Mutational analysis of a nanobody against a glutaredoxin domain-containing protein

The target was a glutaredoxin domain-containing protein from Bacillota.

Target sequence: MNKVEIYSSDTCGYCQEAKSFFRENNVEYIEHNISKDMEARKELMKKGYMSVPVIVINEEEIVGFNKEKIASALNL

Starting nanobody sequence: QVQLQESGGGLVQAGGSLRLSCTTSGFTGGITSVSWFRQAPGEEREFVGAINVGSGSTYYADSVKGRFTISRDNAKNTFYLQMNSLKTEDTAVYYCAAVARLEGSRNPGDYERYWGQGTQVTVSS

Predicted complex (target, then binder):
Amino acid sequence: MNKVEIYSSDTCGYCQEAKSFFRENNVEYIEHNISKDMEARKELMKKGYMSVPVIVINEEEIVGFNKEKIASALNL
Amino acid sequence: QVQLQESGGGLVQAGGSLRLSCTTSGFTGGITSVSWFRQAPGEEREFVGAINVGSGSTYYADSVKGRFTISRDNAKNTFYLQMNSLKTEDTAVYYCAAVARLEGSRNPGDYERYWGQGTQVTVSS
């Protein structure tokens, strides 16, 4: 079972594409919406990232909606 | 080939100042952000601060806020970490990292974080 988290925002098109990809592939995920959650925004910045999406799969950090890396990390 | 190279490290007395440089080359797809990390022997790598290249916005760890400043040169290929009021606990190897689009990729989601080799900063009492 993979642990999947996404840092997202309300106005992020690639975030919506990533979430759609997860749903289409029956991948459960935890969403950290930095538009609504200031602590999630601080966590993202402490990781050194200043934009979304950032996707974390089993502790591997993937910047942007890198579909190939995400699929590989999920064994899809 | 993309490269990040830190320079400017050295030995400095507590209370002193030092400016680190991060020179970037080969990033034809553009850099979206640059961040600084540091790592003392036997410790985990620690975030220091970051700059969003497009907006110029910066963010700093609480431990360095007010003492450290990130900036960029006019040629846009060198980023600086100005370190003032240095303390012995600032002793570490300092790394710069850049988030950039992969060269030659047609997938808009193809980003990667690239790391420099590090530069040693030693603050003596």
């Amino acid at each position: 079972m993979n642990k999947v988290e996404i840092y997202s925002s309300d106005t992020c098109g690639y975030c919506q594409e990533a979430k759609s990809f997860f749903r289409e592939n029956n991948v459960e995920y935890i969403e950290h919406n930095i538009s609504k959650d200031m602590e999630a925004r601080k966590e993202l910045m402490k990781k050194g990232y200043m934009s979304v999406p950032v996707i974390v799969i089993n502790e591997e950090e993937i910047v942007g909606f890198n579909k190939e890396k995400i699929a590989s990390a999920l064994n899809l | 080939q993309v490269q990040l190279q830190e320079s400017g490290g050295g030995l400095v007395q507590a209370g002193g100042s030092l400016r680190l440089s991060c020179t970037t080359s080969g990033f034809t797809g553009g850099i979206t952000s640059v961040s600084w990390f540091r790592q003392a022997p036997g410790e985990e790598r620690e975030f220091v601060g970051a700059i969003n290249v497009g907006s110029g916005s910066t963010y700093y760890a609480d431990s360095v806020k007010g003492r450290f400043t990130i900036s960029r040169d006019n040629a846009k290929n060198t980023f600086y970490l100005q370190m003032n009021s240095l303390k012995t606990e600032d002793t570490a190897v300092y790394y710069c990292a850049a988030v950039a689009r992969l060269e030659g990729s047609r997938n808009p989601g193809d980003y990667e974080r690239y790391w420099g080799q590090g530069t040693q900063v030693t603050v003596s009492s």

None of these nanobodies was made or assayed, and all structures and effects on binding are computed predictions.

The mutation N107→S in CDR3 (numbered sequentially along the chain) was predicted to leave binding about the same. Neither asparagine nor the shorter serine kept a consistent contact with the target, and the starting nanobody remained the parent sequence.

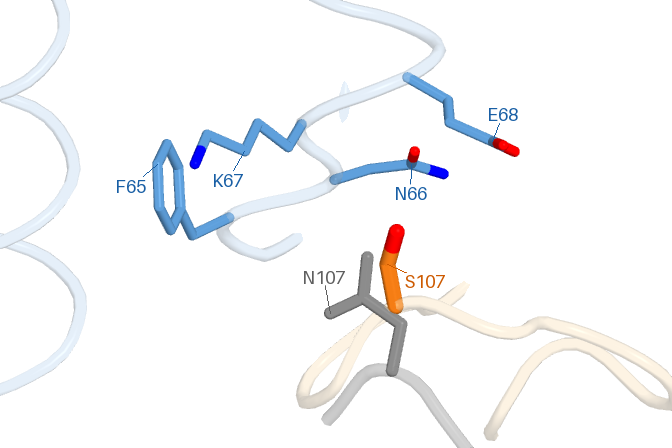
N107→S, with the old side chain in gray, the new one in orange and target residues F65, N66, K67 and E68 in blue. In every panel, a dashed line is a polar contact in that particular model; a bond that most other predictions lack is treated as absent in the text.

Y111→H, also in CDR3, had little predicted effect on binding and was not kept. Histidine rested against target V63 as tyrosine had, suggesting that a smaller ring could serve equally well.

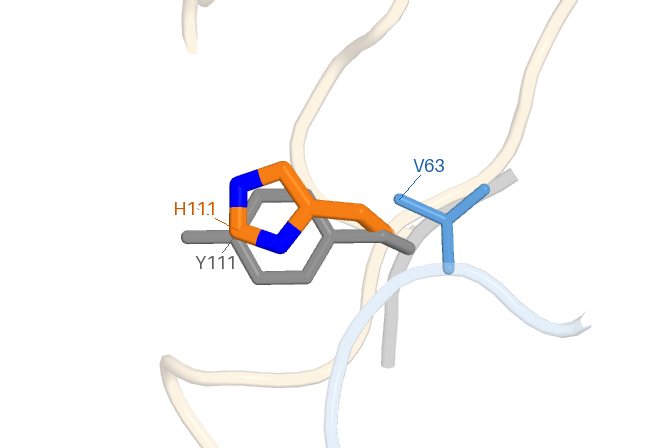
Y111→H beside target V63.

At the same position, Y111→K was predicted to improve binding, and this variant became the parent sequence. Lysine, whose long hydrocarbon stem can cover a nonpolar surface, also lay against target V63. That contact evidently needed no aromatic ring, but its persistence did not explain the gain.

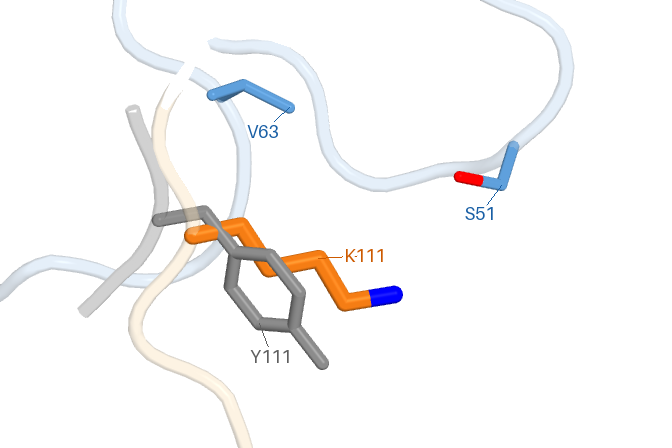
Y111→K with target S51 and V63.

Combining G104→D, N107→D and P108→R in CDR3 left predicted binding essentially unchanged. Position 104 still had no stable partner, D107 only grazed target F65, and R108 brushed target Y14 as lightly as proline had. Framework F37 gained a contact with target K47, but none of the new charges formed a salt bridge. The parent sequence was retained.

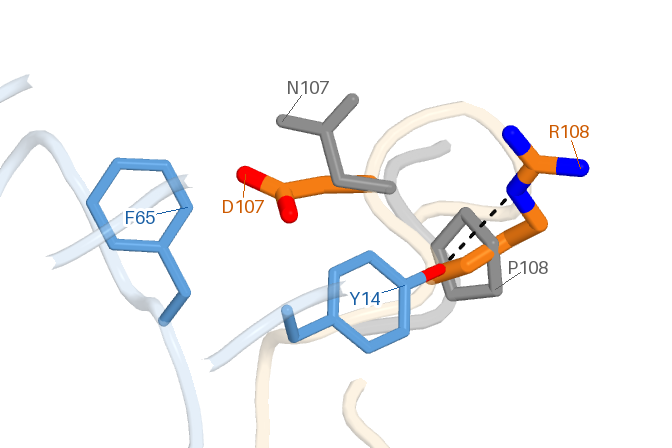
N107→D and P108→R with target Y14 and F65.

The CDR2 pair A50→W and S57→W was predicted to impair binding. In the parent sequence, A50 sat against target M50, and S57 lay at the margin of that methionine. The variant could not be placed reliably on the target, possibly because two indole rings needed more room than this site offered.

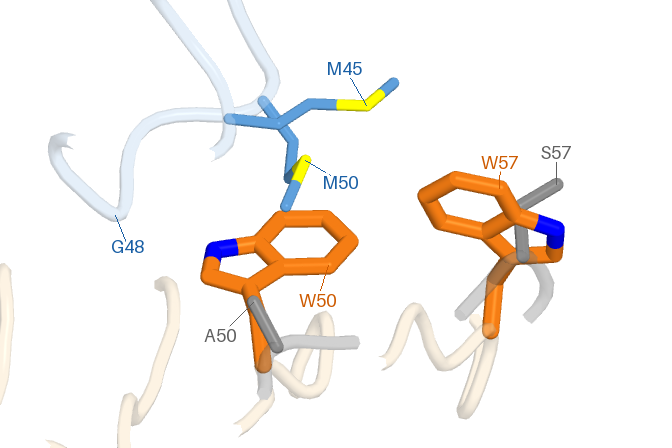
A50→W and S57→W with target M45, G48 and M50.

K111→P in CDR3 was predicted to weaken binding. Lysine had contacted target V63, whereas the proline variant gave no dependable model of the complex. Proline restricts the backbone and lacks an amide hydrogen, and either property may have disturbed the fit of the loop against this target strand.

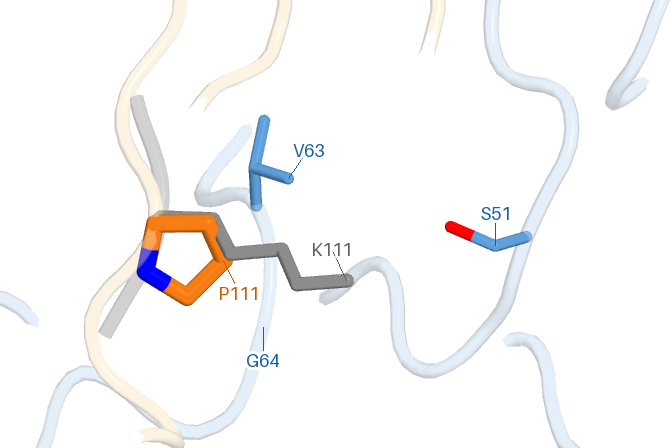
K111→P with target S51, V63 and G64.

A variant carrying I51→Y and N52→Y in CDR2 and E112→Y in CDR3 was predicted to impair binding severely, and its bound position was uncertain. N52 had rested on target M50, which I51 scarcely reached, and E112 had formed a salt bridge with target K69. Tyrosine cannot supply that negative charge, although crowding near the methionine was also a plausible cause.

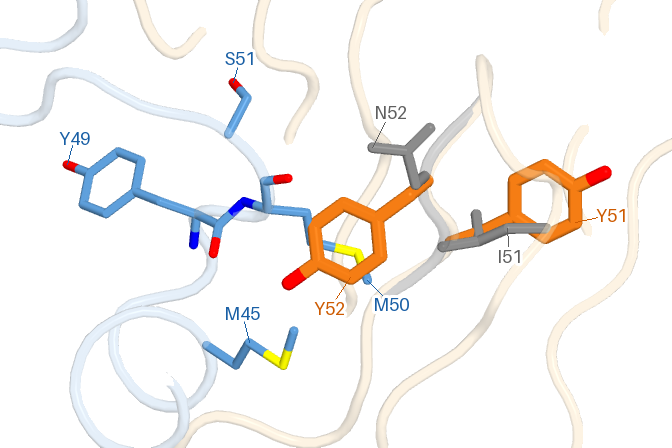
N52→Y and I51→Y, overlaid on the pose of the parent sequence, with target M45, Y49, M50 and S51.

Together, S33→K in CDR1, T58→S in CDR2 and R113→Q in CDR3 were predicted to weaken binding greatly. S33 had contacted target M50, with T58 only at its edge. R113 had done much more, lying against target Y49, hydrogen bonding to it and to the backbone of target K47, and forming a salt bridge with target E61. No reliable complex emerged. The shorter, neutral glutamine probably could not fill all these roles, though its effect was not isolated.

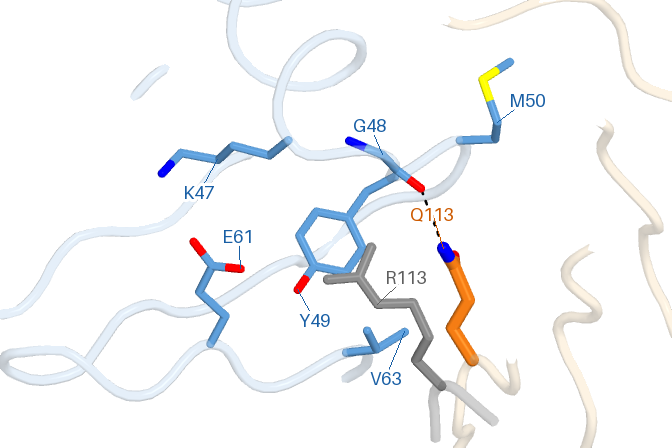
R113→Q with target residues including K47, Y49 and E61.

The CDR1 mutations S33→F and S35→G were predicted to impair binding substantially, leaving no well-defined binding mode. The first put a large ring where serine had fitted against target M50. The second removed a serine that had hydrogen bonded to the backbone of target G48. Crowding, added flexibility or both may have been responsible.

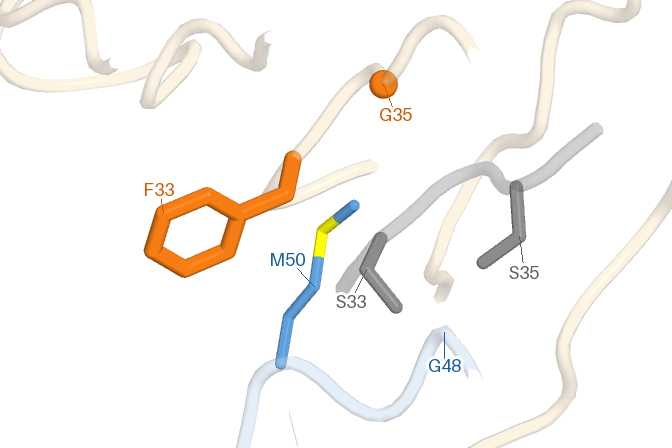
S33→F and S35→G with target G48 and M50.

Predicted binding weakened sharply with N52→M and Y59→I in CDR2 plus G109→V in CDR3. N52 and Y59 had contacted target M50 and M45, respectively, while the G109 backbone had hydrogen bonded to target Y14 and to the backbone of target F65. A branched valine might obstruct such a close approach, but the variant's placement was too uncertain to show what was lost.

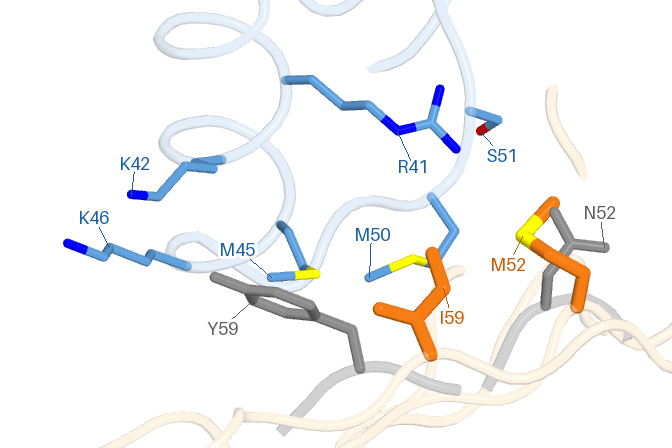
Y59→I and N52→M with target residues including M45, K46 and M50.

N52→W alone was predicted to impair binding severely. Asparagine had fitted against target M50, whereas tryptophan yielded no credible complex. One mutation here was thus enough for a large loss, suggesting that position 52 had little tolerance for bulk.

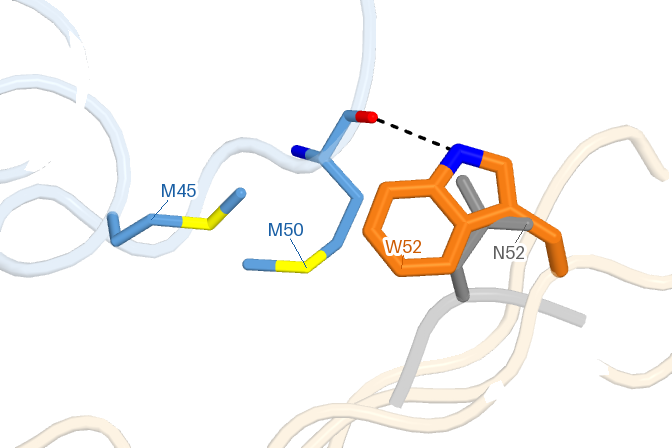
N52→W with target M45 and M50.

The combination of N52→D, G104→N and D110→G was predicted to strengthen binding greatly, and it became the parent sequence. D52, similar in size to asparagine, kept the contact with target M50, and position 104 still lacked a steady partner. Whereas D110 had leaned on target N66, G110 skimmed the target from V63 to N66. Elsewhere, nanobody R106 settled against target E68 and formed a salt bridge with it, F37 reached target K47, and S35 lost its hydrogen bond to target G48. Removing the side chain at 110 may have let CDR3 seat differently, but no mutation could be credited individually.

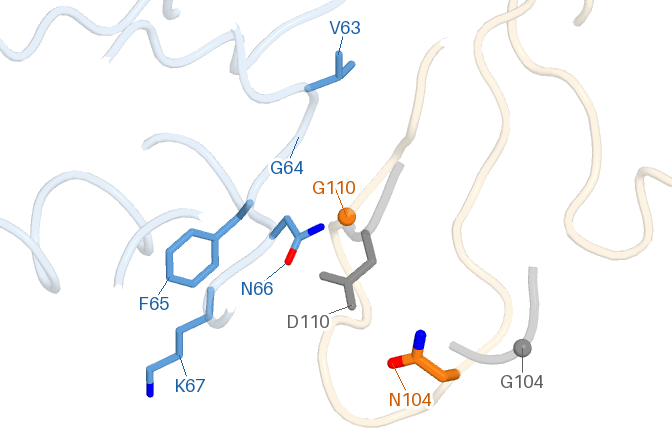
D110→G and G104→N with target residues V63 through K67.

Y59→M with N107→S was predicted to improve binding, and both were carried forward. The flexible, nonpolar M59 touched target M45 and M50, where tyrosine had reached only the former. N107 had by now engaged the target, contacting N66 and hydrogen bonding to E68 and to the backbones of K67 and E68. Of those bonds, serine kept the one to the target E68 backbone, and it added one to target N66. The earlier neutral result for N107→S pointed toward M59 as the source of the gain, but the surroundings of position 107 had since changed.

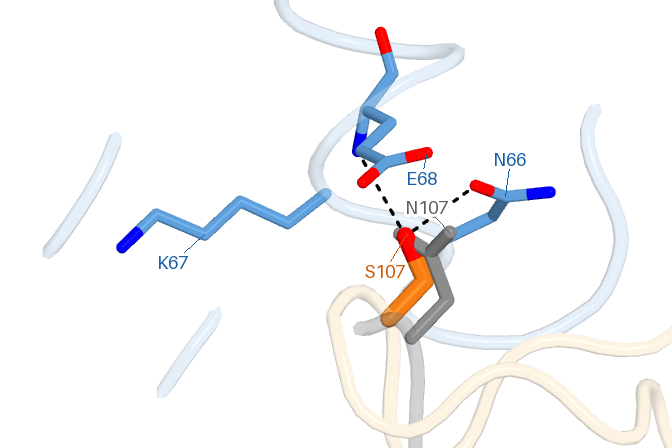
N107→S with target N66, K67 and E68.

Introducing N104→H, S107→T and R113→N into CDR3 was predicted to weaken binding markedly. Histidine lost a hydrogen bond to target E68 that N104 made in this parent sequence, and T107 touched target N66 and E68 without serine's hydrogen bonds. N113 retained only the hydrogen bond to target Y49, giving up the packing there and the links to target K47 and E61. Although S35 regained its bond to target G48, R106 no longer rested against target E68. The thinning of the polar network probably accounted for the decline.

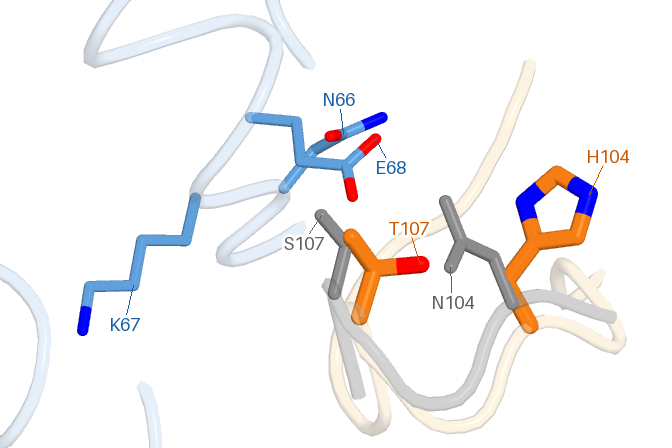
S107→T and N104→H with target N66, K67 and E68.

S107→D, G110→D and K111→Q were jointly predicted to impair binding greatly. D107 lost serine's hydrogen bonds and merely grazed target F65 and K67, while D110 again leaned on target N66. Q111 still touched target V63 but lacked the hydrogen bonds that K111 now made to target S51 and the V63 backbone. R106 also let go of target E68, and G109 lost its backbone bond to target F65, consistent with a shift of the whole loop.

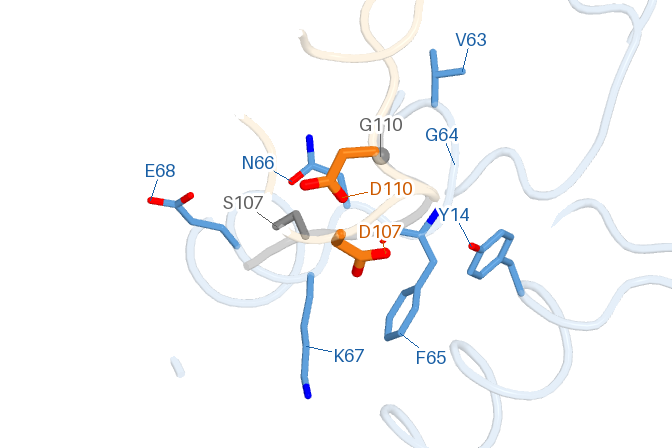
S107→D and G110→D with target Y14 and V63 through E68.

With M59→L and G110→F, binding was predicted to weaken considerably. The branched leucine contacted target M45 but not M50, and S33 also lost contact with target M50. F110 lay against target F65 and N66, yet R106 disengaged from target E68. As with aspartate, a side chain at 110 appeared to gain local contact at the expense of the neighboring salt bridge.

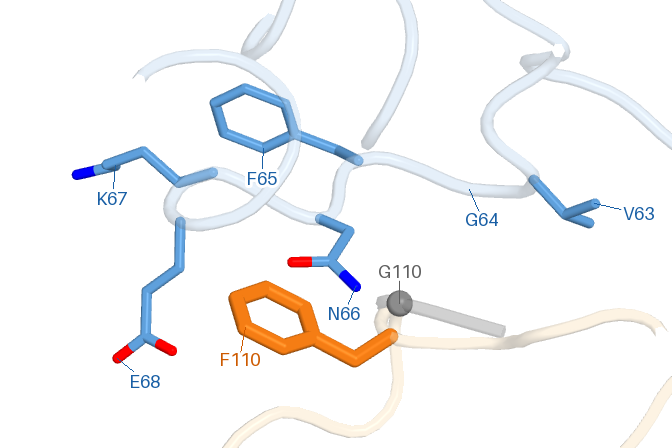
G110→F with target residues V63 through E68.

N104→D made no appreciable difference to predicted binding and was not adopted. It replaced a hydrogen bond to target E68 with a negative charge close to that glutamate. The contacts suggested a penalty that did not appear, so this bond probably contributed little.

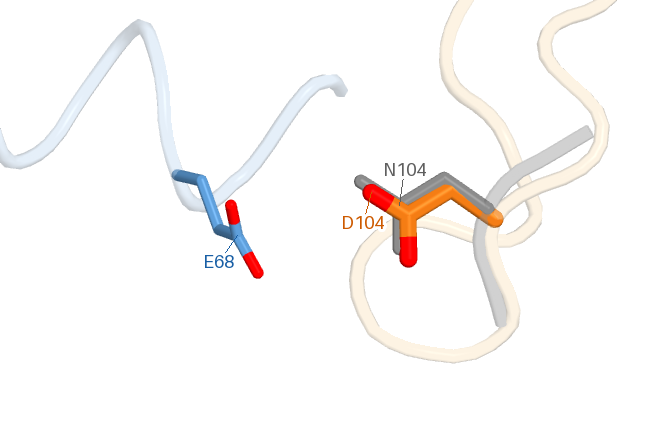
N104→D beside target E68.

D52→F in CDR2 was predicted to impair binding severely. Phenylalanine still contacted target M50, but nanobody V99 lost its contact with target Y49, while S35 recovered its bond to target G48. The ring may have displaced the nanobody, in keeping with the poor predictions for variants bearing tyrosine, methionine or tryptophan here.

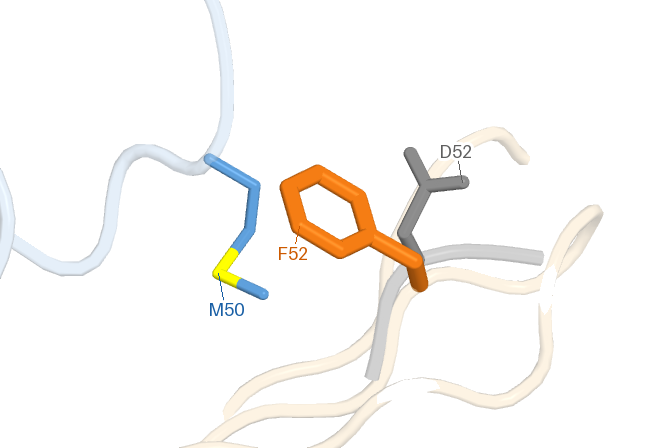
D52→F beside target M50.

The best design carried N52→D, Y59→M, G104→N, N107→S, D110→G and Y111→K. It was predicted to bind much more strongly than the starting nanobody, and its interface was modelled with confidence.

Final nanobody sequence: QVQLQESGGGLVQAGGSLRLSCTTSGFTGGITSVSWFRQAPGEEREFVGAIDVGSGSTMYADSVKGRFTISRDNAKNTFYLQMNSLKTEDTAVYYCAAVARLENSRSPGGKERYWGQGTQVTVSS

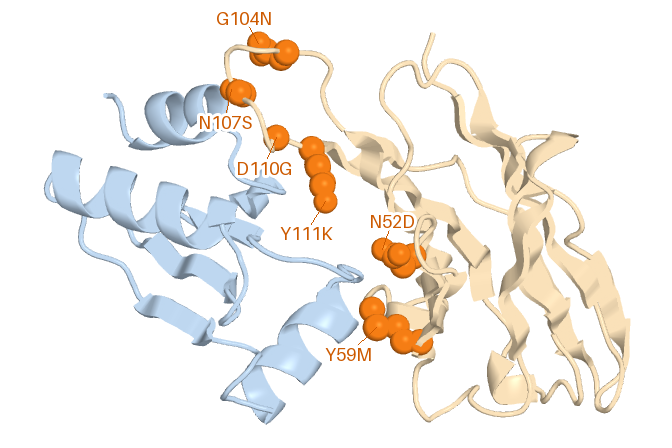
The final complex, with the target in pale blue, the nanobody in pale orange and side chains that differ from the start as orange spheres.

Overall, the predictions favored close packing over target residues M45 to M50, supplied by framework F37 and F47, V99 and a flexible methionine at 59. Target M50 was best surrounded by small residues at nanobody positions 33, 50 and 52. Across target E61 to K69, they favored a polar CDR3, with R113, R106 and E112 forming salt bridges to target E61, E68 and K69, respectively. That loop fared best with a small hydrogen-bonding residue at 107, glycines at 109 and 110, and lysine at 111, while position 104 was more permissive. The clearest things to avoid were large hydrophobic residues at 52 and proline at 111. Variants with several mutations also argued, less directly, against bulk at 33 or 50, side chains at 109 or 110, and removal of the charges at 112 or 113.